A leucine on a strand of TssL sits at the heart of this binding site, touched by both a strand and a helix of a 66-residue minibinder. The target is the long form of TssL, a type VI secretion system protein from Rhizobium ruizarguesonis. All structures and binding effects here are computed, not measured.

Target sequence: PPPPQQVKTPSRPDNLLAFLQPEVEKKLVTLSDSNGRLLVRISNSGLFATGSAEVSQKFHDLLQRIGGALAAENFRAVVVGYTDNVPIRTVQFPSNWHLSEARAKAVGEILSSFTGPGAILTEGRADTDPITANDTPEGREMNRRTEILVLTDPSERLNDAGLTTPRQAEMPDEPTVPAAGGGSR

Starting binder: MELRIRPFASREEYEAMIRRNRDRLPSVTLRYDEATDTYIFDVSSGEEFAVAFALILRLYRRRRRR

Predicted starting complex, target first:
């Protein structure tokens, strides 16, 4: 028996992603529970214009309300900015690292205006830790996101919660220069 | 927009939370996803998202205090 006039799309990975993307695109802002933390994920296409770290007016009120809730309940959070893998280089933002850091900082400033500066840590992670492949426009859209990781365990450190990506390959050059000894003669 | 939460409170508690706050959560619906053992709050606006978020934080705070 032949398959019914079935979905001809299953033969390609991008076809599978197409089945999933309408739901993902409709989830501009989501909350999920992850290992004792709460994760707010916001699409950057809603938060920022292309190449900008200025928070859009549409989402400013939402972020203020999130900040107020964090403050009222005395929670701490880490804001992490992500890009897709398309490089940017402008005078203002020399790299995706600078852009993602500026974006995380812009969101974090709105939140910390309510919580105070000690409750919010911000970090740019550029195109590390993609949530899907970057080889389609839809995948890049999903990866262009800002995450607010709310710490629900009072003993958890802000710095530890923000470290989700392998460090060694992605760190800027900050050598604890151990090899200088050979030349120091 | 949706908020997915593992069951750290009973369904009745989540339903009561929604009922007590229905004026600020007019469109919210609650469903349970057995496959992932999560409750899902479906909301239609950023305002409702923020209200639900704040209520969930309050529940987490109470658990954090023991």
């Amino acid at each position: 028996p032949p398959p019914p006039q079935q979905v001809k799309t299953p033969s390609r990975p991008d076809n599978l992603l197409a089945f999933l993307q309408p739901e993902v695109e409709k989830k501009l802002v989501t909350l999920s529970d992850s290992n004792g933390r709460l994760l707010v994920r916001i699409s950057n296409s809603g938060l920022f214009a292309t190449g900008s770290a200025e928070v859009s007016q549409k989402f400013h009120d939402l972020l203020q309300r999130i900040g107020g809730a964090l403050a009222a309940e005395n929670f701490r959070a880490v804001v992490v900015g992500y890009t897709d893998n398309v490089p940017i280089r402008t005078v203002q933002f020399p790299s995706n690292w600078h852009l993602s850091e500026a974006r995380a900082k812009a969101v974090g400033e709105i939140l910390s205006s309510f919580t105070g500066p000690g409750a919010i840590l911000t970090e740019g992670r550029a195109d590390t830790d993609p949530i899907t492949a970057n080889d389609t426009p839809e995948g890049r859209e999903m990866n262009r996101r800002t995450e607010i990781l709310v710490l629900t365990d009072p003993s958890e450190r802000l710095n530890d919660a923000g470290l989700t990506t392998p460090r060694q390959a992605e760190m800027p050059d900050e050598p604890t220069v151990p090899a200088a000894g050979g030349g120091s003669r | 927009m949706e908020l997915r939460i593992r069951p750290f409170a009973s369904r009745e508690e989540y339903e009561a939370m929604i009922r007590r706050n229905r004026d600020r959560l007019p469109s919210v619906t609650l469903r349970y996803d057995e496959a992932t053992d999560t409750y899902i709050f479906d909301v239609s606006s950023g305002e409702e998202f923020a209200v639900a978020f704040a209520l969930i934080l309050r529940l987490y705070r109470r658990r954090r205090r023991r």

That leucine is target Leu31. The binder's first strand pairs with it, while the second helix lays Phe49, Phe53 and Leu57 across a largely hydrophobic surface. Every mutation below is in the binder.

## Position 42

What does p.Asp42Glu do in the third strand?

Prediction: Computed binding goes up. Asp42 has no steady contact, whereas the longer glutamate forms a salt bridge with target Lys26. Extra reach may explain the gain, though the binder also shifts. This variant becomes the running best.

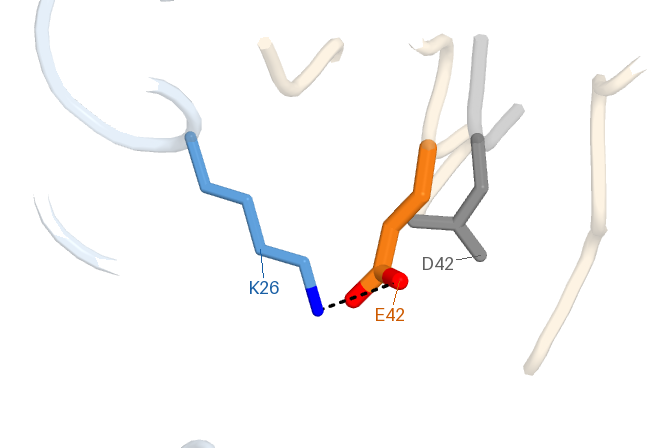
The p.Asp42Glu site with target Lys26, showing the old side chain in gray, the new in orange and the target in blue. These views use one predicted model apiece and draw its polar contacts as dashes; only those that persist from model to model count as bonds in the text.

## Positions 57, 58 and 64

How do p.Leu57Met, p.Arg58Lys and p.Arg64Asn fare in the second helix?

Prediction: The modelled interaction gets weaker. Met57 trades target Glu73 for Leu38, Lys58 keeps the salt bridge to Glu73, and position 64 remains peripheral. The binder moves and its strand pairing rearranges, so no single mutation can be blamed.

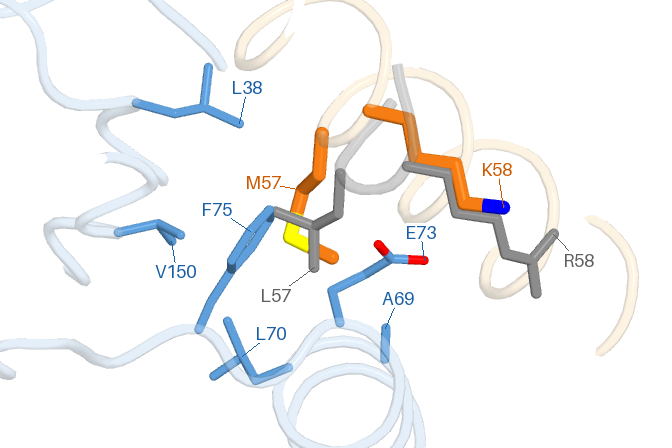
Mutations p.Leu57Met and p.Arg58Lys near target Leu38, Ala69, Leu70, Glu73 and Phe75.

## Positions 1, 34 and 65

What follows from p.Met1Tyr, p.Glu34Ser and p.Arg65Trp?

Prediction: Computed binding holds about level. Tyr1 rests on target Val29 as methionine does, and the other two positions make no lasting contact before or after. The running best stays.

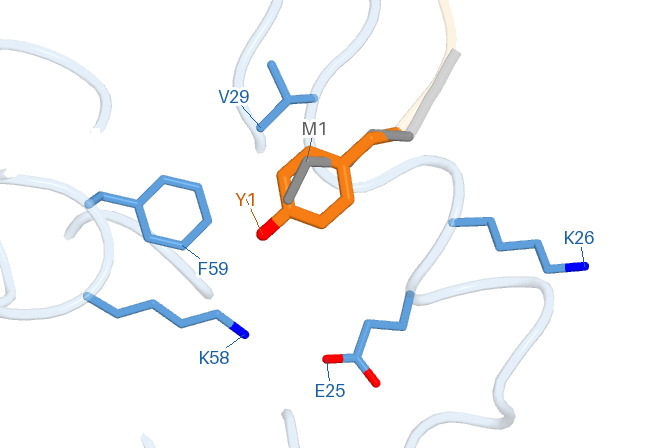
Mutation p.Met1Tyr near target Glu25, Lys26 and Val29.

## Positions 2, 5 and 50

What about p.Glu2Gln, p.Ile5Val and p.Ala50Gly together?

Prediction: The modelled interaction gets stronger. Gln2 gives up a salt bridge to target Lys27 and backbone bonds to Val29 and Leu31, but the binder shifts, and its Arg4 and Arg6 take over that pairing. Val5 still touches target Leu31, while Gly50 only grazes target Arg65, where alanine packs. The strands may fit better this way. All three mutations join the running best.

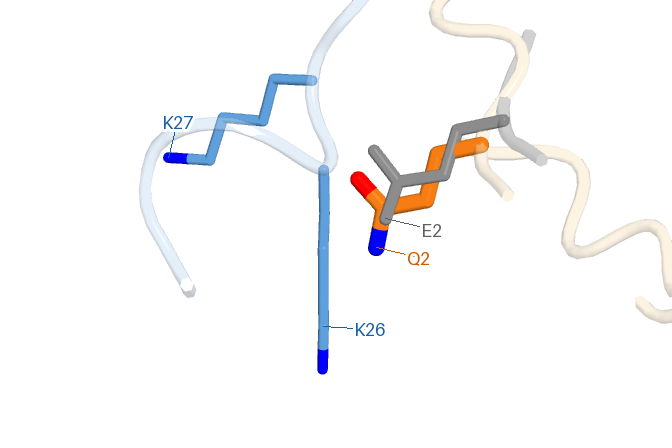
Mutation p.Glu2Gln with target Lys26 and Lys27, the old binder laid onto the new pose.

## Position 47

Does p.Glu47Ala matter?

Prediction: Computed binding is essentially unchanged. Either side chain merely brushes target Arg65, suggesting this helix charge contributes little. The mutation is not kept.

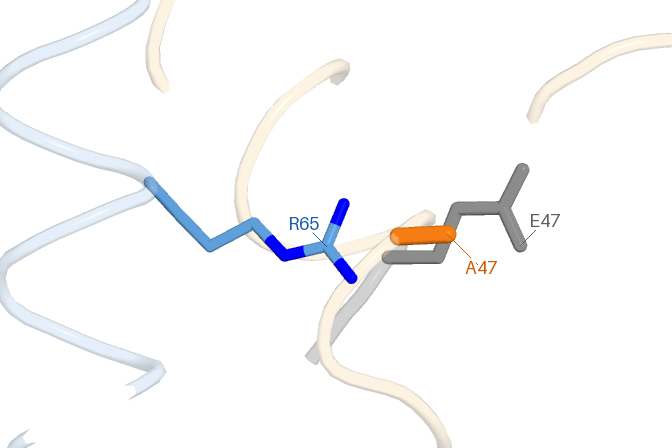
Mutation p.Glu47Ala beside target Arg65.

## Positions 2 and 5

How does the first strand take p.Gln2Arg and p.Val5Ala?

Prediction: Computed binding goes down sharply. Arg2 finds a salt bridge with target Glu25, but Ala5 loses valine's contact with target Leu31, and the binder moves. The lost hydrophobic packing is a plausible cause, though it is not tested alone.

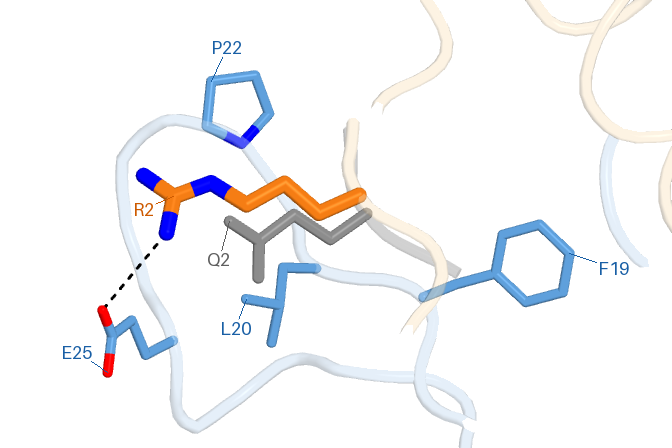
Mutation p.Gln2Arg near target Phe19, Leu20, Pro22 and Glu25, the old binder laid onto the new pose.

## Position 46

What does p.Gly46Gln bring to the second helix?

Prediction: The modelled interaction stays much the same. Gln46 keeps glycine's backbone hydrogen bond to target Arg65, packs against Asp61 and Arg65, and bonds to the target backbone at Lys58 and Leu62. These additions bring no clear benefit, and glycine stays.

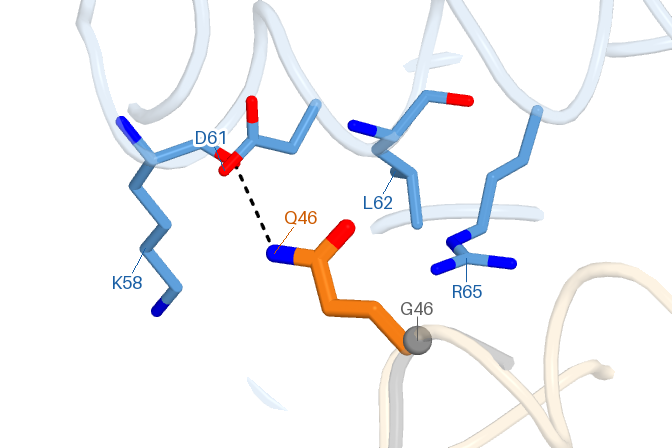
Mutation p.Gly46Gln among target Lys58, Asp61, Leu62 and Arg65.

## Position 57

What happens with p.Leu57His?

Prediction: The modelled interaction gets much weaker. Leu57 lies against target Ala69 and Phe75, while the histidine variant has no reliable placement on the target. A polar ring probably suits this greasy patch poorly.

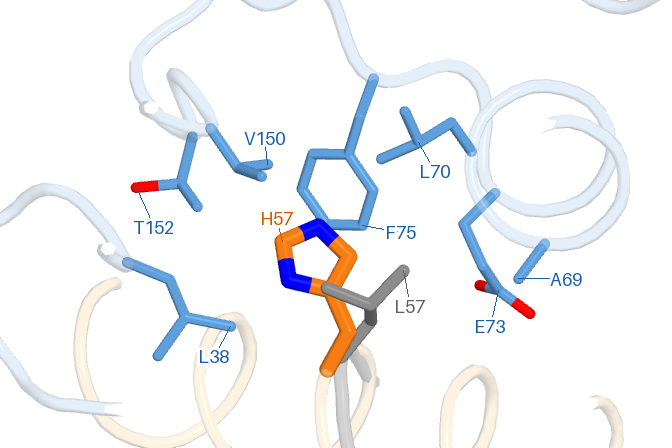
Mutation p.Leu57His near target Leu38, Ala69, Leu70 and Phe75, the variant laid onto the earlier pose.

## Positions 3 and 49

Where do p.Leu3Val and p.Phe49Met lead?

Prediction: Computed binding goes down steeply. Leu3 covers target Val29 and Leu31, but valine only skims Leu31. Met49 keeps target Leu62 and touches Arg65, losing the ring's contacts with Val29 and Ile66. Either loss of hydrophobic cover could be responsible.

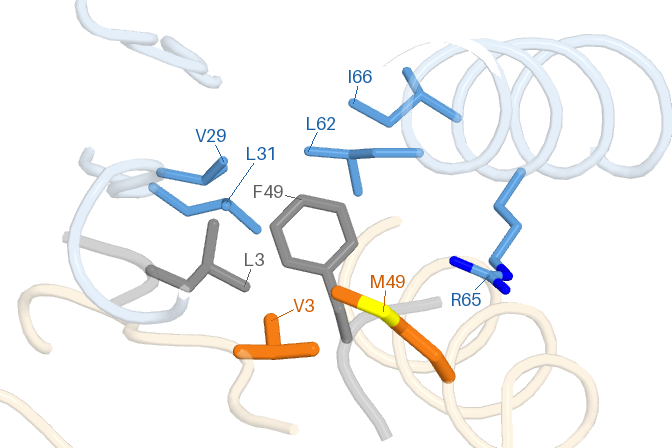
Mutations p.Leu3Val and p.Phe49Met with target Val29, Leu31, Leu62, Arg65 and Ile66.

## Position 60

What is the effect of p.Tyr60Asn?

Prediction: Far weaker is the modelled interaction. Late in the second helix, Tyr60 spans target Asp33, Gly36, Arg37, Leu38 and Thr152, hydrogen bonding to Asp33 and the nearby backbone. Asparagine retains only Leu38 and seems too small to fill the space.

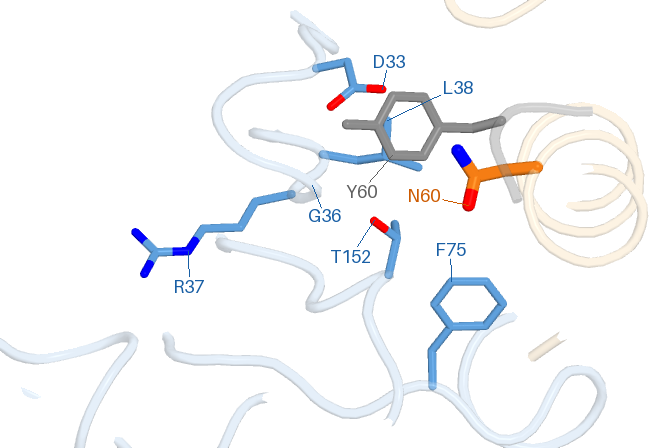
Mutation p.Tyr60Asn with target Asp33, Gly36, Arg37, Leu38 and Thr152.

## Position 1

Does p.Met1Leu make a difference?

Prediction: Computed binding goes down. Methionine grazes target Leu62, and leucine grazes both Leu62 and Leu28. Such faint contacts do not explain the decline.

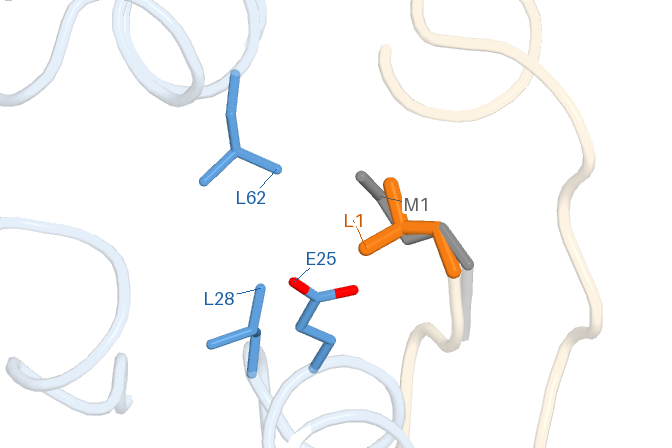
Mutation p.Met1Leu near target Glu25, Leu28 and Leu62.

## Positions 2 and 4

How do p.Gln2His and p.Arg4Gln affect the paired strand?

Prediction: The modelled interaction gets considerably weaker. His2 is as loosely engaged as glutamine. Gln4 keeps the backbone bond to target Leu31 but loses the one to Val29, along with arginine's packing against Lys27. Frayed pairing is a possible reason.

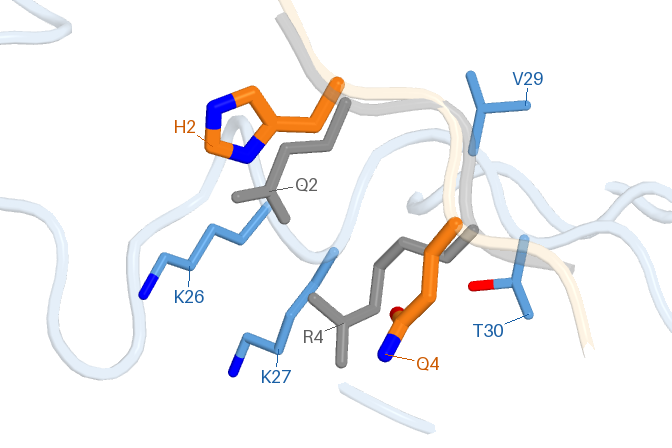
Mutations p.Gln2His and p.Arg4Gln along target Lys26, Lys27, Val29 and Thr30.

## Positions 46, 50 and 60

What comes of p.Gly46Asn, p.Gly50Glu and p.Tyr60Val?

Prediction: Computed binding goes down a long way. Asn46 gains a hydrogen bond to target Asp61 and Glu50 a salt bridge to target Arg65, but Val60 only skims Thr152, and the binder shifts. Losing the ring is the likely cost, as with p.Tyr60Asn.

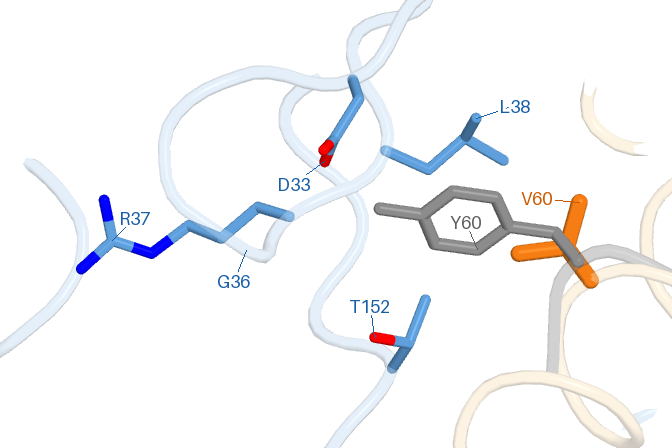
Mutation p.Tyr60Val with target Asp33, Gly36, Arg37, Leu38 and Thr152.

## Positions 2, 46 and 60

And p.Gln2Arg, p.Gly46Asp and p.Tyr60Phe?

Prediction: Computed binding hardly moves, and the running best stays. Phe60 preserves tyrosine's packing without its hydrogen bonds, suggesting the ring matters more than the hydroxyl. Asp46 trades the bond to target Arg65 for contact with the like-charged Asp61. Arg2 pairs with the backbone of target Val29, and its acceptance here points toward p.Val5Ala as the earlier problem.

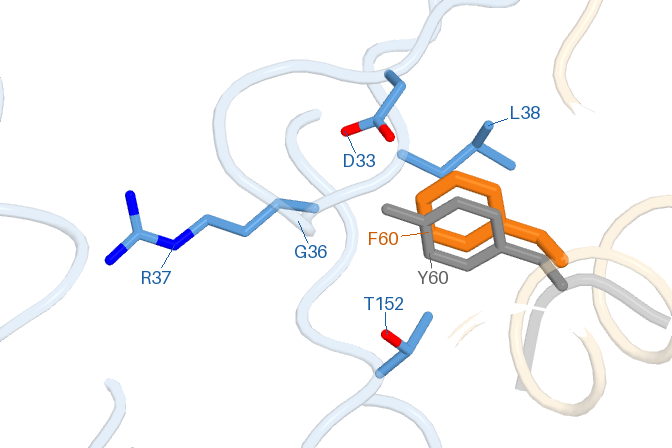
Mutation p.Tyr60Phe with target Asp33, Gly36, Arg37, Leu38 and Thr152.

## Positions 3 and 46

What do p.Leu3Ile and p.Gly46Asp do together?

Prediction: The modelled interaction gets stronger. Ile3 keeps target Leu31 and releases Val29, while binder Gln2 gains backbone bonds to target Lys27 and Val29. Asp46 again sits by target Asp61, but now also forms a salt bridge with Lys27. Longer pairing and that bridge may both help. Both mutations enter the running best.

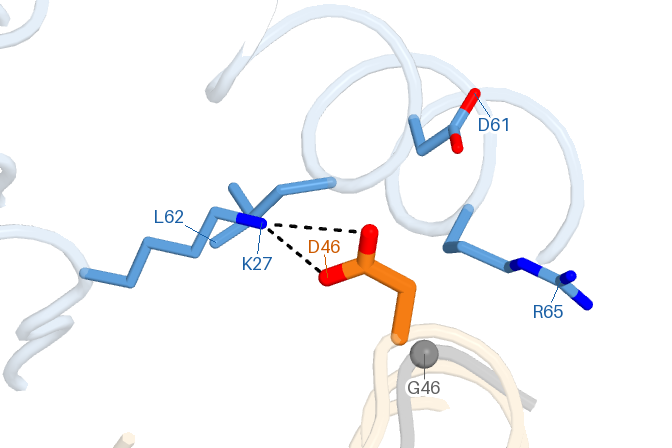
Mutation p.Gly46Asp with target Lys27, Asp61, Leu62 and Arg65.

## Positions 3, 49 and 64

How do p.Ile3Met, p.Phe49Val and p.Arg64Tyr compare?

Prediction: Computed binding goes down. Met3 still touches target Leu31 and Tyr64 adds a hydrogen bond to target Asp33. Val49, however, keeps only target Leu62, losing Val29, Arg65 and Ile66, which may outweigh the new bond.

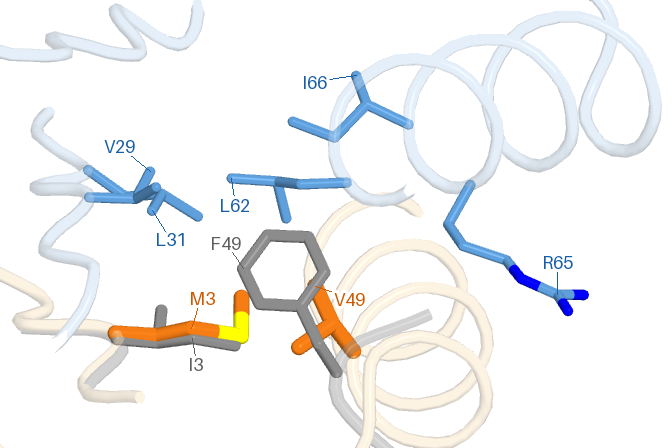
Mutations p.Ile3Met and p.Phe49Val with target Val29, Leu31, Leu62, Arg65 and Ile66.

## The overall best

The best design carries p.Glu2Gln, p.Leu3Ile, p.Ile5Val, p.Asp42Glu, p.Gly46Asp and p.Ala50Gly. Its computed binding is far above that of the start, with a confidently modelled interface, although the Glu42 salt bridge no longer features.

Final binder: MQIRVRPFASREEYEAMIRRNRDRLPSVTLRYDEATDTYIFEVSSDEEFGVAFALILRLYRRRRRR

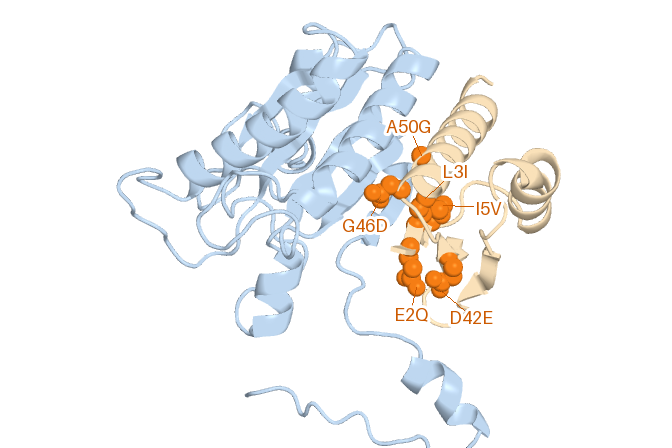
The whole final complex, with the target pale blue, the binder pale orange and side chains that differ from the start as orange spheres.

## What TssL wants

The predictions favor a binder strand paired with target Lys27, Val29 and Leu31, with Arg4 retained and branched hydrophobic side chains, Ile3 and Val5, covering Leu31.

On the binder's helix, they favor phenylalanine at 49, leucine at 57 and an aromatic ring at 60. Phe53 packs centrally and Arg61 pairs with target Glu73, but neither is varied. Aspartate at 46 appears useful alongside Ile3, where it reaches target Lys27.

They argue against histidine at 57, leucine at 1 and small residues at 60. Combinations that thin the packing at 3, 5 or 49 also fare poorly, and in these models new polar contacts do not make up for lost hydrophobic cover.